Target: a helix-turn-helix transcriptional regulator from Paenibacillaceae, possibly a single domain of it.

Target sequence: MLSKLRQLRLQKGISQTYISKRLGFKHPSGYANIEMGRNRLSFEDAVIVADILGVEVSELQEDKVFFEQKLHVESKTSA

Starting antibody Fv, with VH and VL each numbered sequentially: VH: QVQLVQSGAEVKKPGASVKVSCKASGYTSTKDSVHWVRQAPGQGLEWMGYIYPDNSFTKYNEKFKGKATMTSDTSASTAYMELSSLRSDDTAVYYCARQEYFDDNYTYWGQGTTVTVSS VL: DIVMTQSPSTLSASVGDRVTITCKASQSIGDLLAWYQQKPGKAPKLLISDASSLQSGVPSRFSGSGSGTEFTLTISSLQPDDFATYFCQQQVLLPGTFGQGTKLEIK

Folding the sequences together gives this model.
Amino acid sequence: MLSKLRQLRLQKGISQTYISKRLGFKHPSGYANIEMGRNRLSFEDAVIVADILGVEVSELQEDKVFFEQKLHVESKTSA
Amino acid sequence: QVQLVQSGAEVKKPGASVKVSCKASGYTSTKDSVHWVRQAPGQGLEWMGYIYPDNSFTKYNEKFKGKATMTSDTSASTAYMELSSLRSDDTAVYYCARQEYFDDNYTYWGQGTTVTVSS
Amino acid sequence: DIVMTQSPSTLSASVGDRVTITCKASQSIGDLLAWYQQKPGKAPKLLISDASSLQSGVPSRFSGSGSGTEFTLTISSLQPDDFATYFCQQQVLLPGTFGQGTKLEIK
């Protein structure tokens, strides 16, 4: 779950359907899956989302935790 | 598959309060939002507010701030709406509707709770 | 705020008629519009999403069209079960605002 992304969207009162359509998805689940962390947010899509939400792209990234933790990390994902 | 069952009809006097419940059964997610919609006699649908049960985020229609309080109990799969300082113009049917996280439609509705405020 | 305006407010028709209900948005909402049916004493039921996508179990005599600011709901051959009030809803902003409703009555 990309909780900061969801929190910003809820605070602005913007539907998932609207963002999904602005990203070029046919169904609201396209954006919803990104917000849940099931699919990655591409940089191109992050720019569009940041613009809709009125924030900088850097405010959408969860990797602040990894930056500050210097990390045991890892990672997972894609694919 | 999801069913929403609301608490029964209420008759109240002015100045009282009422708490309406909305219990979900079937497959549900705490990421879904629960919306409250009112319908005064002979009138259309009026959105009151919503709650996300997983983080308790709420948003109210400005008209109902201070009148309505929305809460949830995720362990019971139940959302609540409390109306305070009831007046005769609060007489209406109150619906809960569930908006699934992956779909912004109001697909599931409760049966409605009639609240009658008589002086 | 996005204001949704329906017309007509009341429509009288007979079984077998073709009826059309319109919904106008105060600003462009693309195709992000839903239609609901409400029978007396019952909760609203979702009929159409995304302006034209029929929900599962909804009879094919219902259809929706439009984009931008003007939308229509059409019932191609009215059945007795279709006498109800119909609402449109925009789905761009939370909360989704409803039109004031169109009551479809038997003539």
């Amino acid at each position: 779950m990309l909780s900061k992304l969801r929190q910003l969207r809820l605070q602005k009162g913007i539907s998932q359907t609207y963002i999904s359509k602005r990203l070029g998805f046919k169904h609201p689940s396209g954006y919803a899956n990104i917000e849940m962390g099931r699919n990655r947010l591409s940089f191109e899509d992050a720019v569009i989302v940041a613009d809709i939400l009125g924030v900088e792209v850097s405010e959408l990234q969860e990797d602040k935790v990894f930056f500050e933790q210097k990390l045991h990390v890892e990672s997972k994902t894609s694919a | 598959q999801v069913q929403l069952v609301q608490s029964g009809a209420e008759v109240k006097k002015p100045g009282a309060s009422v708490k309406v419940s909305c219990k979900a059964s079937g497959y549900t997610s705490t990421k879904d939002s629960v919306h409250w919609v009112r319908q005064a006699p002979g009138q259309g649908l009026e959105w009151m507010g919503y709650i996300y049960p997983d983080n308790s985020f709420t948003k109210y229609n400005e008209k109902f701030k201070g009148k309505a309080t929305m809460t949830s109990d995720t362990s019971a799969s139940t959302a609540y709406m409390e109306l305070s300082s009831l007046r005769s113009d609060d007489t209406a049917v109150y619906y809960c509707a569930r908006q699934e996280y992956f779909d912004d439609n109001y697909t599931y509705w409760g049966q409605g709770t009639t609240v009658t405020v008589s002086s | 705020d996005i204001v949704m305006t329906q017309s007509p407010s009341t429509l009288s028709a007979s079984v077998g008629d073709r009826v059309t209900i319109t919904c106008k948005a105060s600003q462009s909402i693309g195709d992000l519009l839903a239609w609901y049916q409400q029978k007396p004493g019952k909760a609203p039921k979702l009929l159409i999403s995304d302006a034209s996508s029929l929900q599962s179990g909804v009879p094919s005599r219902f259809s929706g069209s439009g984009s931008g600011t003007e939308f229509t709901l059409t019932i191609s051959s009215l059945q007795p079960d279709d006498f109800a009030t119909y609402f449109c809803q925009q789905q761009v902003l939370l909360p989704g605002t409803f039109g004031q409703g169109t009551k479809l009555e038997i003539k």

All structures and binding effects here are model predictions, so experiments could tell a different story.

## Mutant 1: VL V92Y

VL V92Y ranks worse than the starting design, which remains the current lead. This CDR-L3 valine rests against target Y18 while its backbone hydrogen-bonds to target S15. The mutant cannot be placed reliably on the target, but tyrosine may be too bulky for a position held so close.

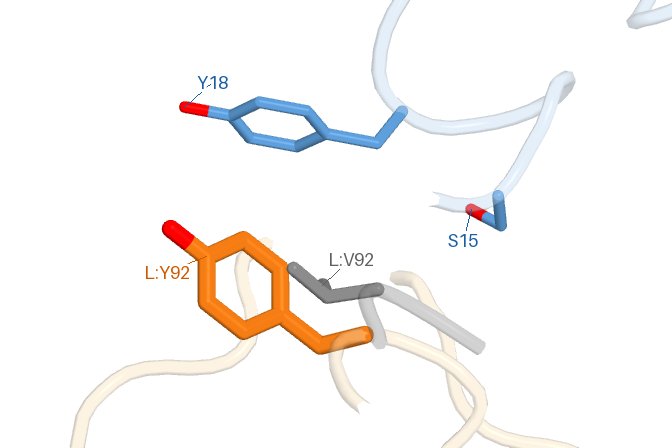
VL V92Y laid onto the earlier design's pose beside target S15 and Y18, with the old side chain gray, the new one orange and target residues blue. Throughout, dashed lines are the polar contacts of just the one model drawn; some don't hold up in repeat predictions, and the text doesn't count them.

## Mutant 2: VL G30I

Predicted affinity increases with VL G30I, and this mutant becomes the current lead. The CDR-L1 glycine has no consistent contact with the target, whereas isoleucine reaches target Y18. Covering more of that aromatic ring with a hydrophobic side chain probably explains the gain.

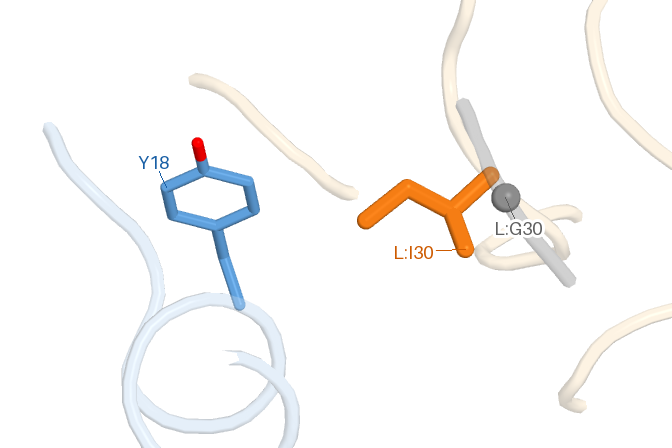
VL G30I beside target Y18.

## Mutant 3: VH Y50W + VH D54R

VH Y50W + VH D54R ranks far worse than the current lead. In CDR-H2, Y50 only grazes target L10, while D54 forms a salt bridge with target R6. The mutant has no dependable pose. Arginine would replace that attraction with repulsion, a plausible cause, though the larger tryptophan could also contribute.

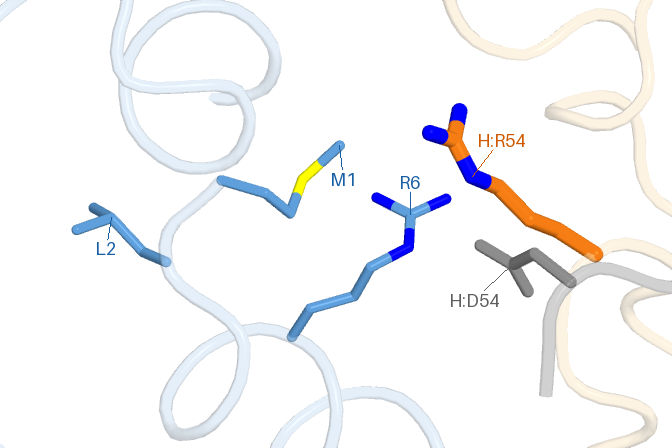
VH D54R with target M1, L2 and R6.

## Mutant 4: VH Y50L

VH Y50L leaves predicted affinity essentially unchanged and is not kept. The faint touch on target L10 disappears, as does the contact between VH Y52 and target R6. An aromatic ring at VH position 50 seems dispensable in this background.

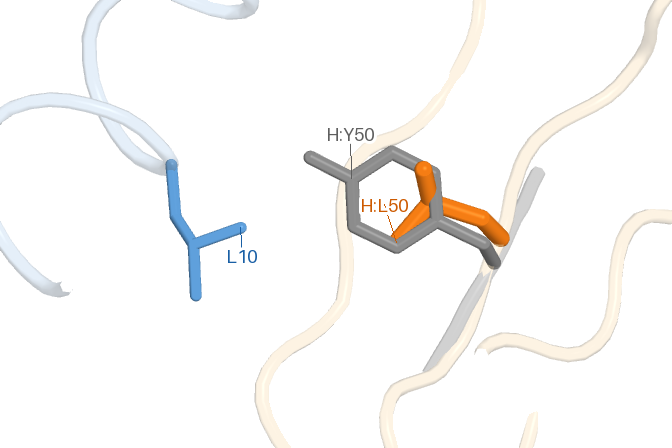
VH Y50L near target L10.

## Mutant 5: VH Y101L + VL L94Q

The pair VH Y101L + VL L94Q ranks about level with the current lead and is not carried forward. In CDR-H3, Y101 lies against target R6, Q16, A32 and M36 and hydrogen-bonds to target E35; leucine retains only the M36 contact. In CDR-L3, glutamine keeps the backbone hydrogen bond and packing with target G13 but gives up target I14 and S15.

Elsewhere, VH K59 gains contact with target G13 and VH K31 loses target M36. The contacts do not explain why these losses cost so little.

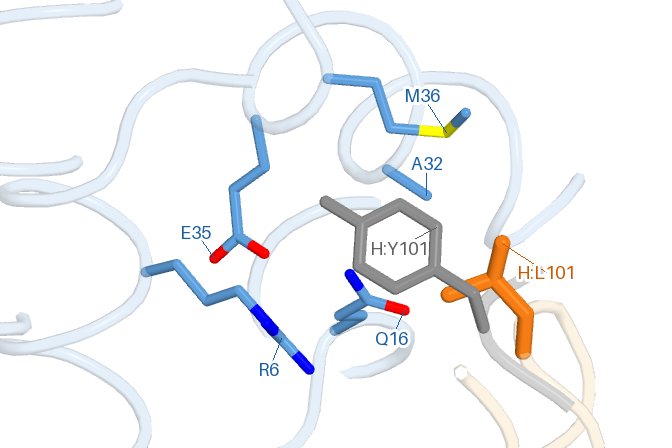
VH Y101L among target R6, Q16, A32, E35 and M36.

## Mutant 6: VH D54W + VH D104N

With VH D54W + VH D104N, predicted affinity decreases sharply, so the current lead stands. Tryptophan cannot reproduce the salt bridge from VH D54 to target R6. In CDR-H3, D104 hydrogen-bonds to the backbone of target Q16 and T17 and to the T17 side chain. These lie at the start of a helix, where a negative charge is generally favorable, so neutral asparagine may serve less well. No reliable pose emerges, and either mutation could be responsible.

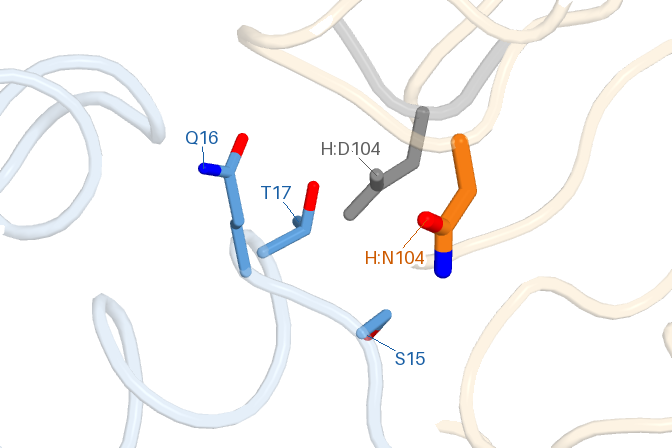
VH D104N with target S15, Q16 and T17.

## Mutant 7: VH Y52F + VL L32I

VH Y52F + VL L32I ranks better, and both mutations enter the current lead. Each position keeps its partners: target R6 and L10 for VH F52, and target T17, Y18 and K21 for VL I32. New hydrogen bonds involving backbone atoms link VH Y50 to target L10, VH Y101 to target Q16, and VH F102 to target S29. These conservative changes may let the loops settle more snugly, but neither can be credited alone.

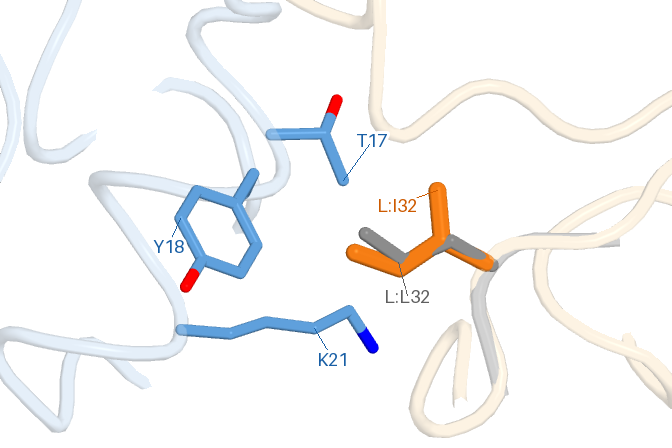
VL L32I against target T17, Y18 and K21.

## Mutant 8: VH K59Y

A large decrease in predicted affinity follows VH K59Y, which is dropped. The CDR-H2 lysine skims target L10 through G13, where a helix ends. Tyrosine settles against target G13, while VH D104 gains packing with target T17 and VL L93 with target I14. However, the recently gained hydrogen bonds from VH Y50 and F102 vanish, along with VH K31's packing against target R6. The rigid ring may shift the binder in a way the flexible lysine does not.

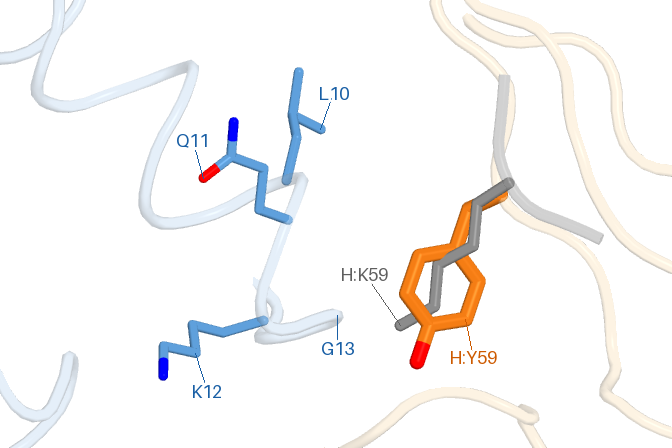
VH K59Y alongside target L10, Q11, K12 and G13.

## Mutant 9: VH K31L + VH Y106I

VH K31L + VH Y106I increases predicted affinity and takes over as the current lead. In CDR-H1, K31 contacts target R6 and M36, with a backbone hydrogen bond to R6, but brings its positive charge close to that arginine. Leucine instead nestles against target M1 and M36. Removing the repulsion and matching the nonpolar methionines may outweigh the losses, which include the VH Y50 bond to target L10 and the VH F52 contact with target R6. VH position 106 has no persistent target contact before or after, though an indirect contribution remains possible.

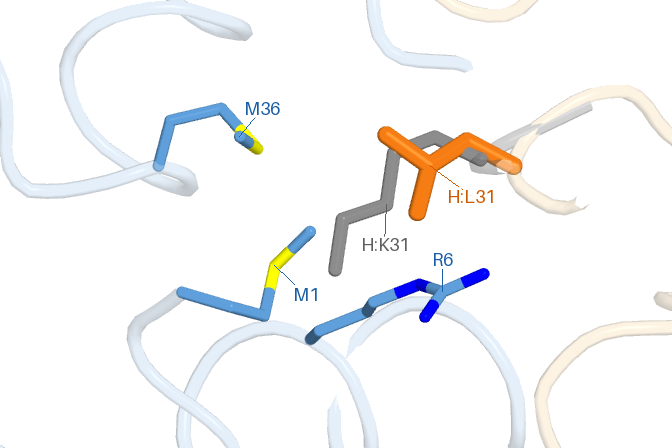
VH K31L with target M1, R6 and M36.

## Mutant 10: VL P95F

VL P95F ranks better and is carried forward. The CDR-L3 proline makes no lasting contact, and phenylalanine only brushes target G13. Meanwhile, VL L94 picks up target L10 and VH F102 gains packing with target S29, while VH K59 loses its packing with target G13. The benefit is probably indirect, perhaps from relaxing the loop once proline is gone.

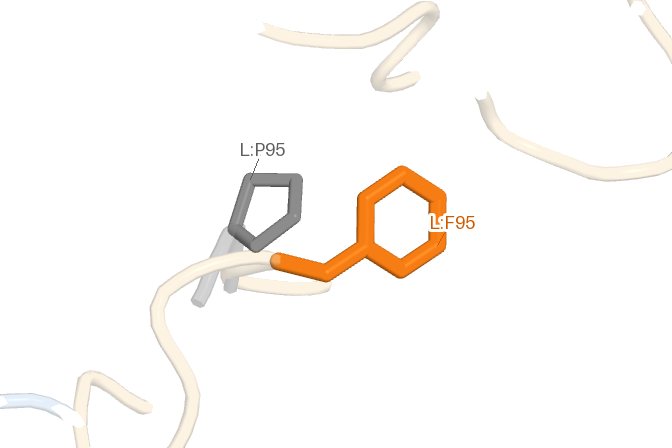
VL P95F, with no target residue near enough to draw.

## Mutant 11: VL I32W + VL D50E

Predicted affinity decreases steeply for VL I32W + VL D50E, and neither mutation is kept. VL I32 fits against target T17, Y18 and K21, while D50 in CDR-L2 lightly touches target T17, K21 and P28. The mutant's placement is uncertain. Tryptophan may crowd the helix surface, but its effect cannot be separated from that of the longer glutamate.

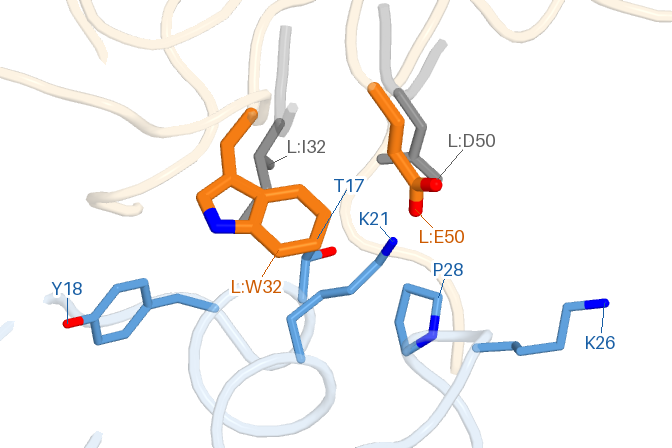
VL I32W + VL D50E with target T17, Y18, K21, K26 and P28.

## Mutant 12: VH F57E

VH F57E ranks far worse than the current lead. The CDR-H2 phenylalanine covers target L10 and Q11, whereas glutamate scarcely reaches L10. VH L31 also loses target M1. The likely cost is replacing a broad nonpolar surface with a charge next to a leucine.

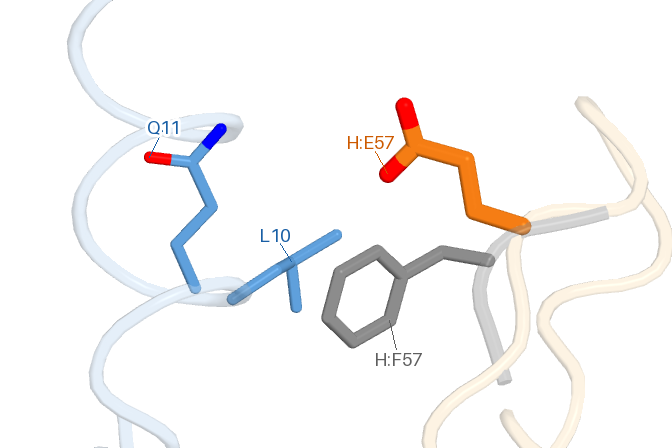
VH F57E beside target L10 and Q11.

## Mutant 13: VH T107I

VH T107I decreases predicted affinity and is set aside. Neither side chain at this CDR-H3 position consistently meets the target. VH D103 gains a hydrogen bond and packing with target H27, while VH F102 loses packing with target S29. This suggests a loop shift, but the contacts do not clearly account for the decrease.

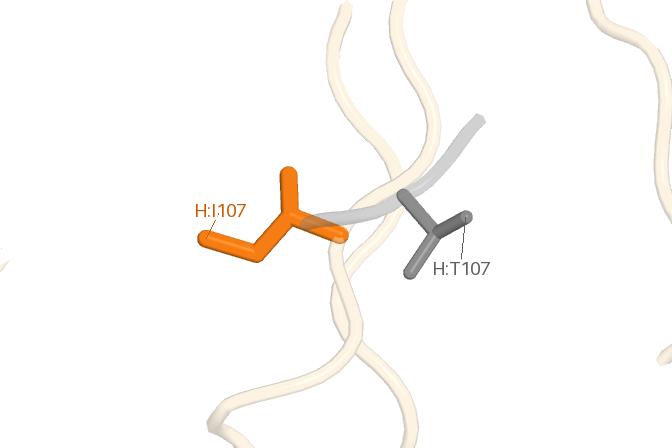
VH T107I, with no target residue close enough to show.

## Mutant 14: VH F102K + VL D31Y

The combination VH F102K + VL D31Y ranks far worse, leaving the current lead in place. VH F102 lies across target S29, A32 and M36 and shares a backbone hydrogen bond with S29. Lysine makes only glancing contact with target Q16, P28 and S29. At VL position 31, tyrosine still touches target K21 but loses the aspartate's salt bridge. Both the lost hydrophobic packing and the lost charge pair could matter.

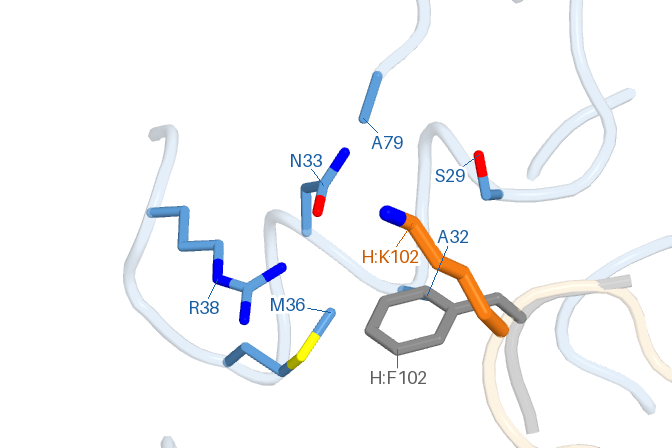
VH F102K with target S29, A32, N33, M36, R38 and A79.

## Mutant 15: VL I32L + VL L94P

VL I32L + VL L94P greatly decreases predicted affinity and is discarded. The restored VL L32 keeps the same target partners. VL L94 contacts target L10, G13, I14 and S15, but proline touches only G13 and loses the backbone hydrogen bond to it. VL V92 also loses a bond to target S15, and VH Y101 and F102 lose some packing, although other contacts appear elsewhere.

Proline's missing backbone NH is a plausible cause, since glutamine preserves the target G13 bond in the neutral mutant 5. The reversion at VL position 32 may also contribute.

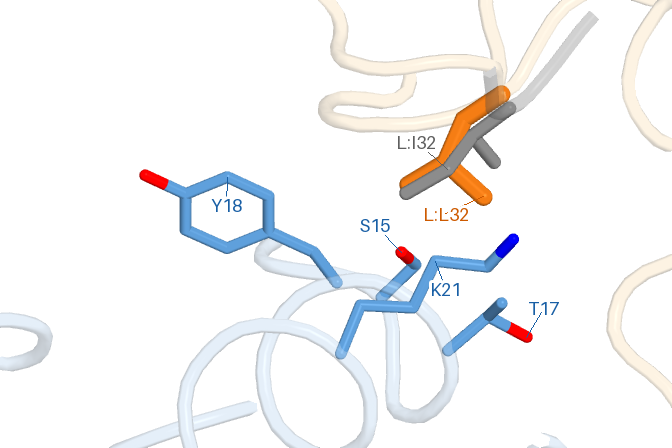
VL I32L with target S15, T17, Y18 and K21.

## Final design

Mutant 10 is the best overall, carrying VH K31L + Y52F + Y106I and VL G30I + L32I + P95F. It ranks far better than the starting design, with moderate confidence in its predicted interface.

Final sequence: VH: QVQLVQSGAEVKKPGASVKVSCKASGYTSTLDSVHWVRQAPGQGLEWMGYIFPDNSFTKYNEKFKGKATMTSDTSASTAYMELSSLRSDDTAVYYCARQEYFDDNITYWGQGTTVTVSS VL: DIVMTQSPSTLSASVGDRVTITCKASQSIIDILAWYQQKPGKAPKLLISDASSLQSGVPSRFSGSGSGTEFTLTISSLQPDDFATYFCQQQVLLFGTFGQGTKLEIK

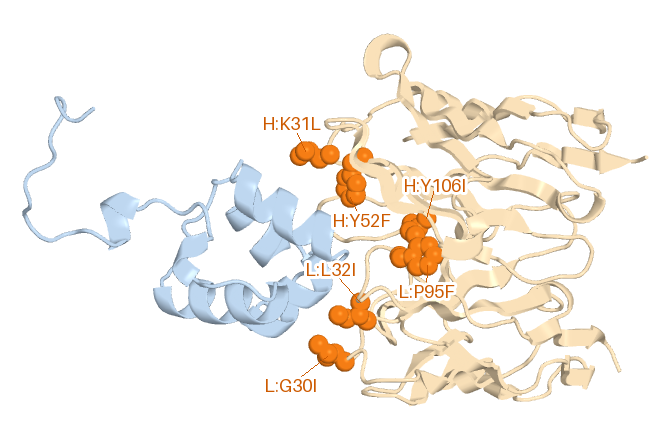
The final complex, with the target pale blue, the binder pale orange and side chains that differ from the start as orange spheres.

## What this target wants

The predictions favor hydrophobic side chains against the target's helices: VH F57 on target L10 and Q11, and VL I30 on target Y18. With evidence only from paired mutations, they also favor VH L31 and F102 around target M36, VH F52 on target L10, and a medium-sized aliphatic residue at VL position 32. VL F95 appears to help indirectly.

The favored designs keep acidic VH D54 and VL D31 opposite target R6 and K21, and VH D104 at target T17, though none is tested alone. CDR-L3 holds the target's G13–S15 loop through backbone hydrogen bonds from VL Q91, V92 and L94. VH Y101 makes broad contact but seems more replaceable than that suggests.

The predictions argue against tyrosine at VL position 92 or VH position 59, glutamate at VH position 57, and isoleucine at VH position 107. Less directly, they discourage removing the interface aspartates or introducing lysine at VH position 102, tryptophan at VL position 32 or proline at VL position 94.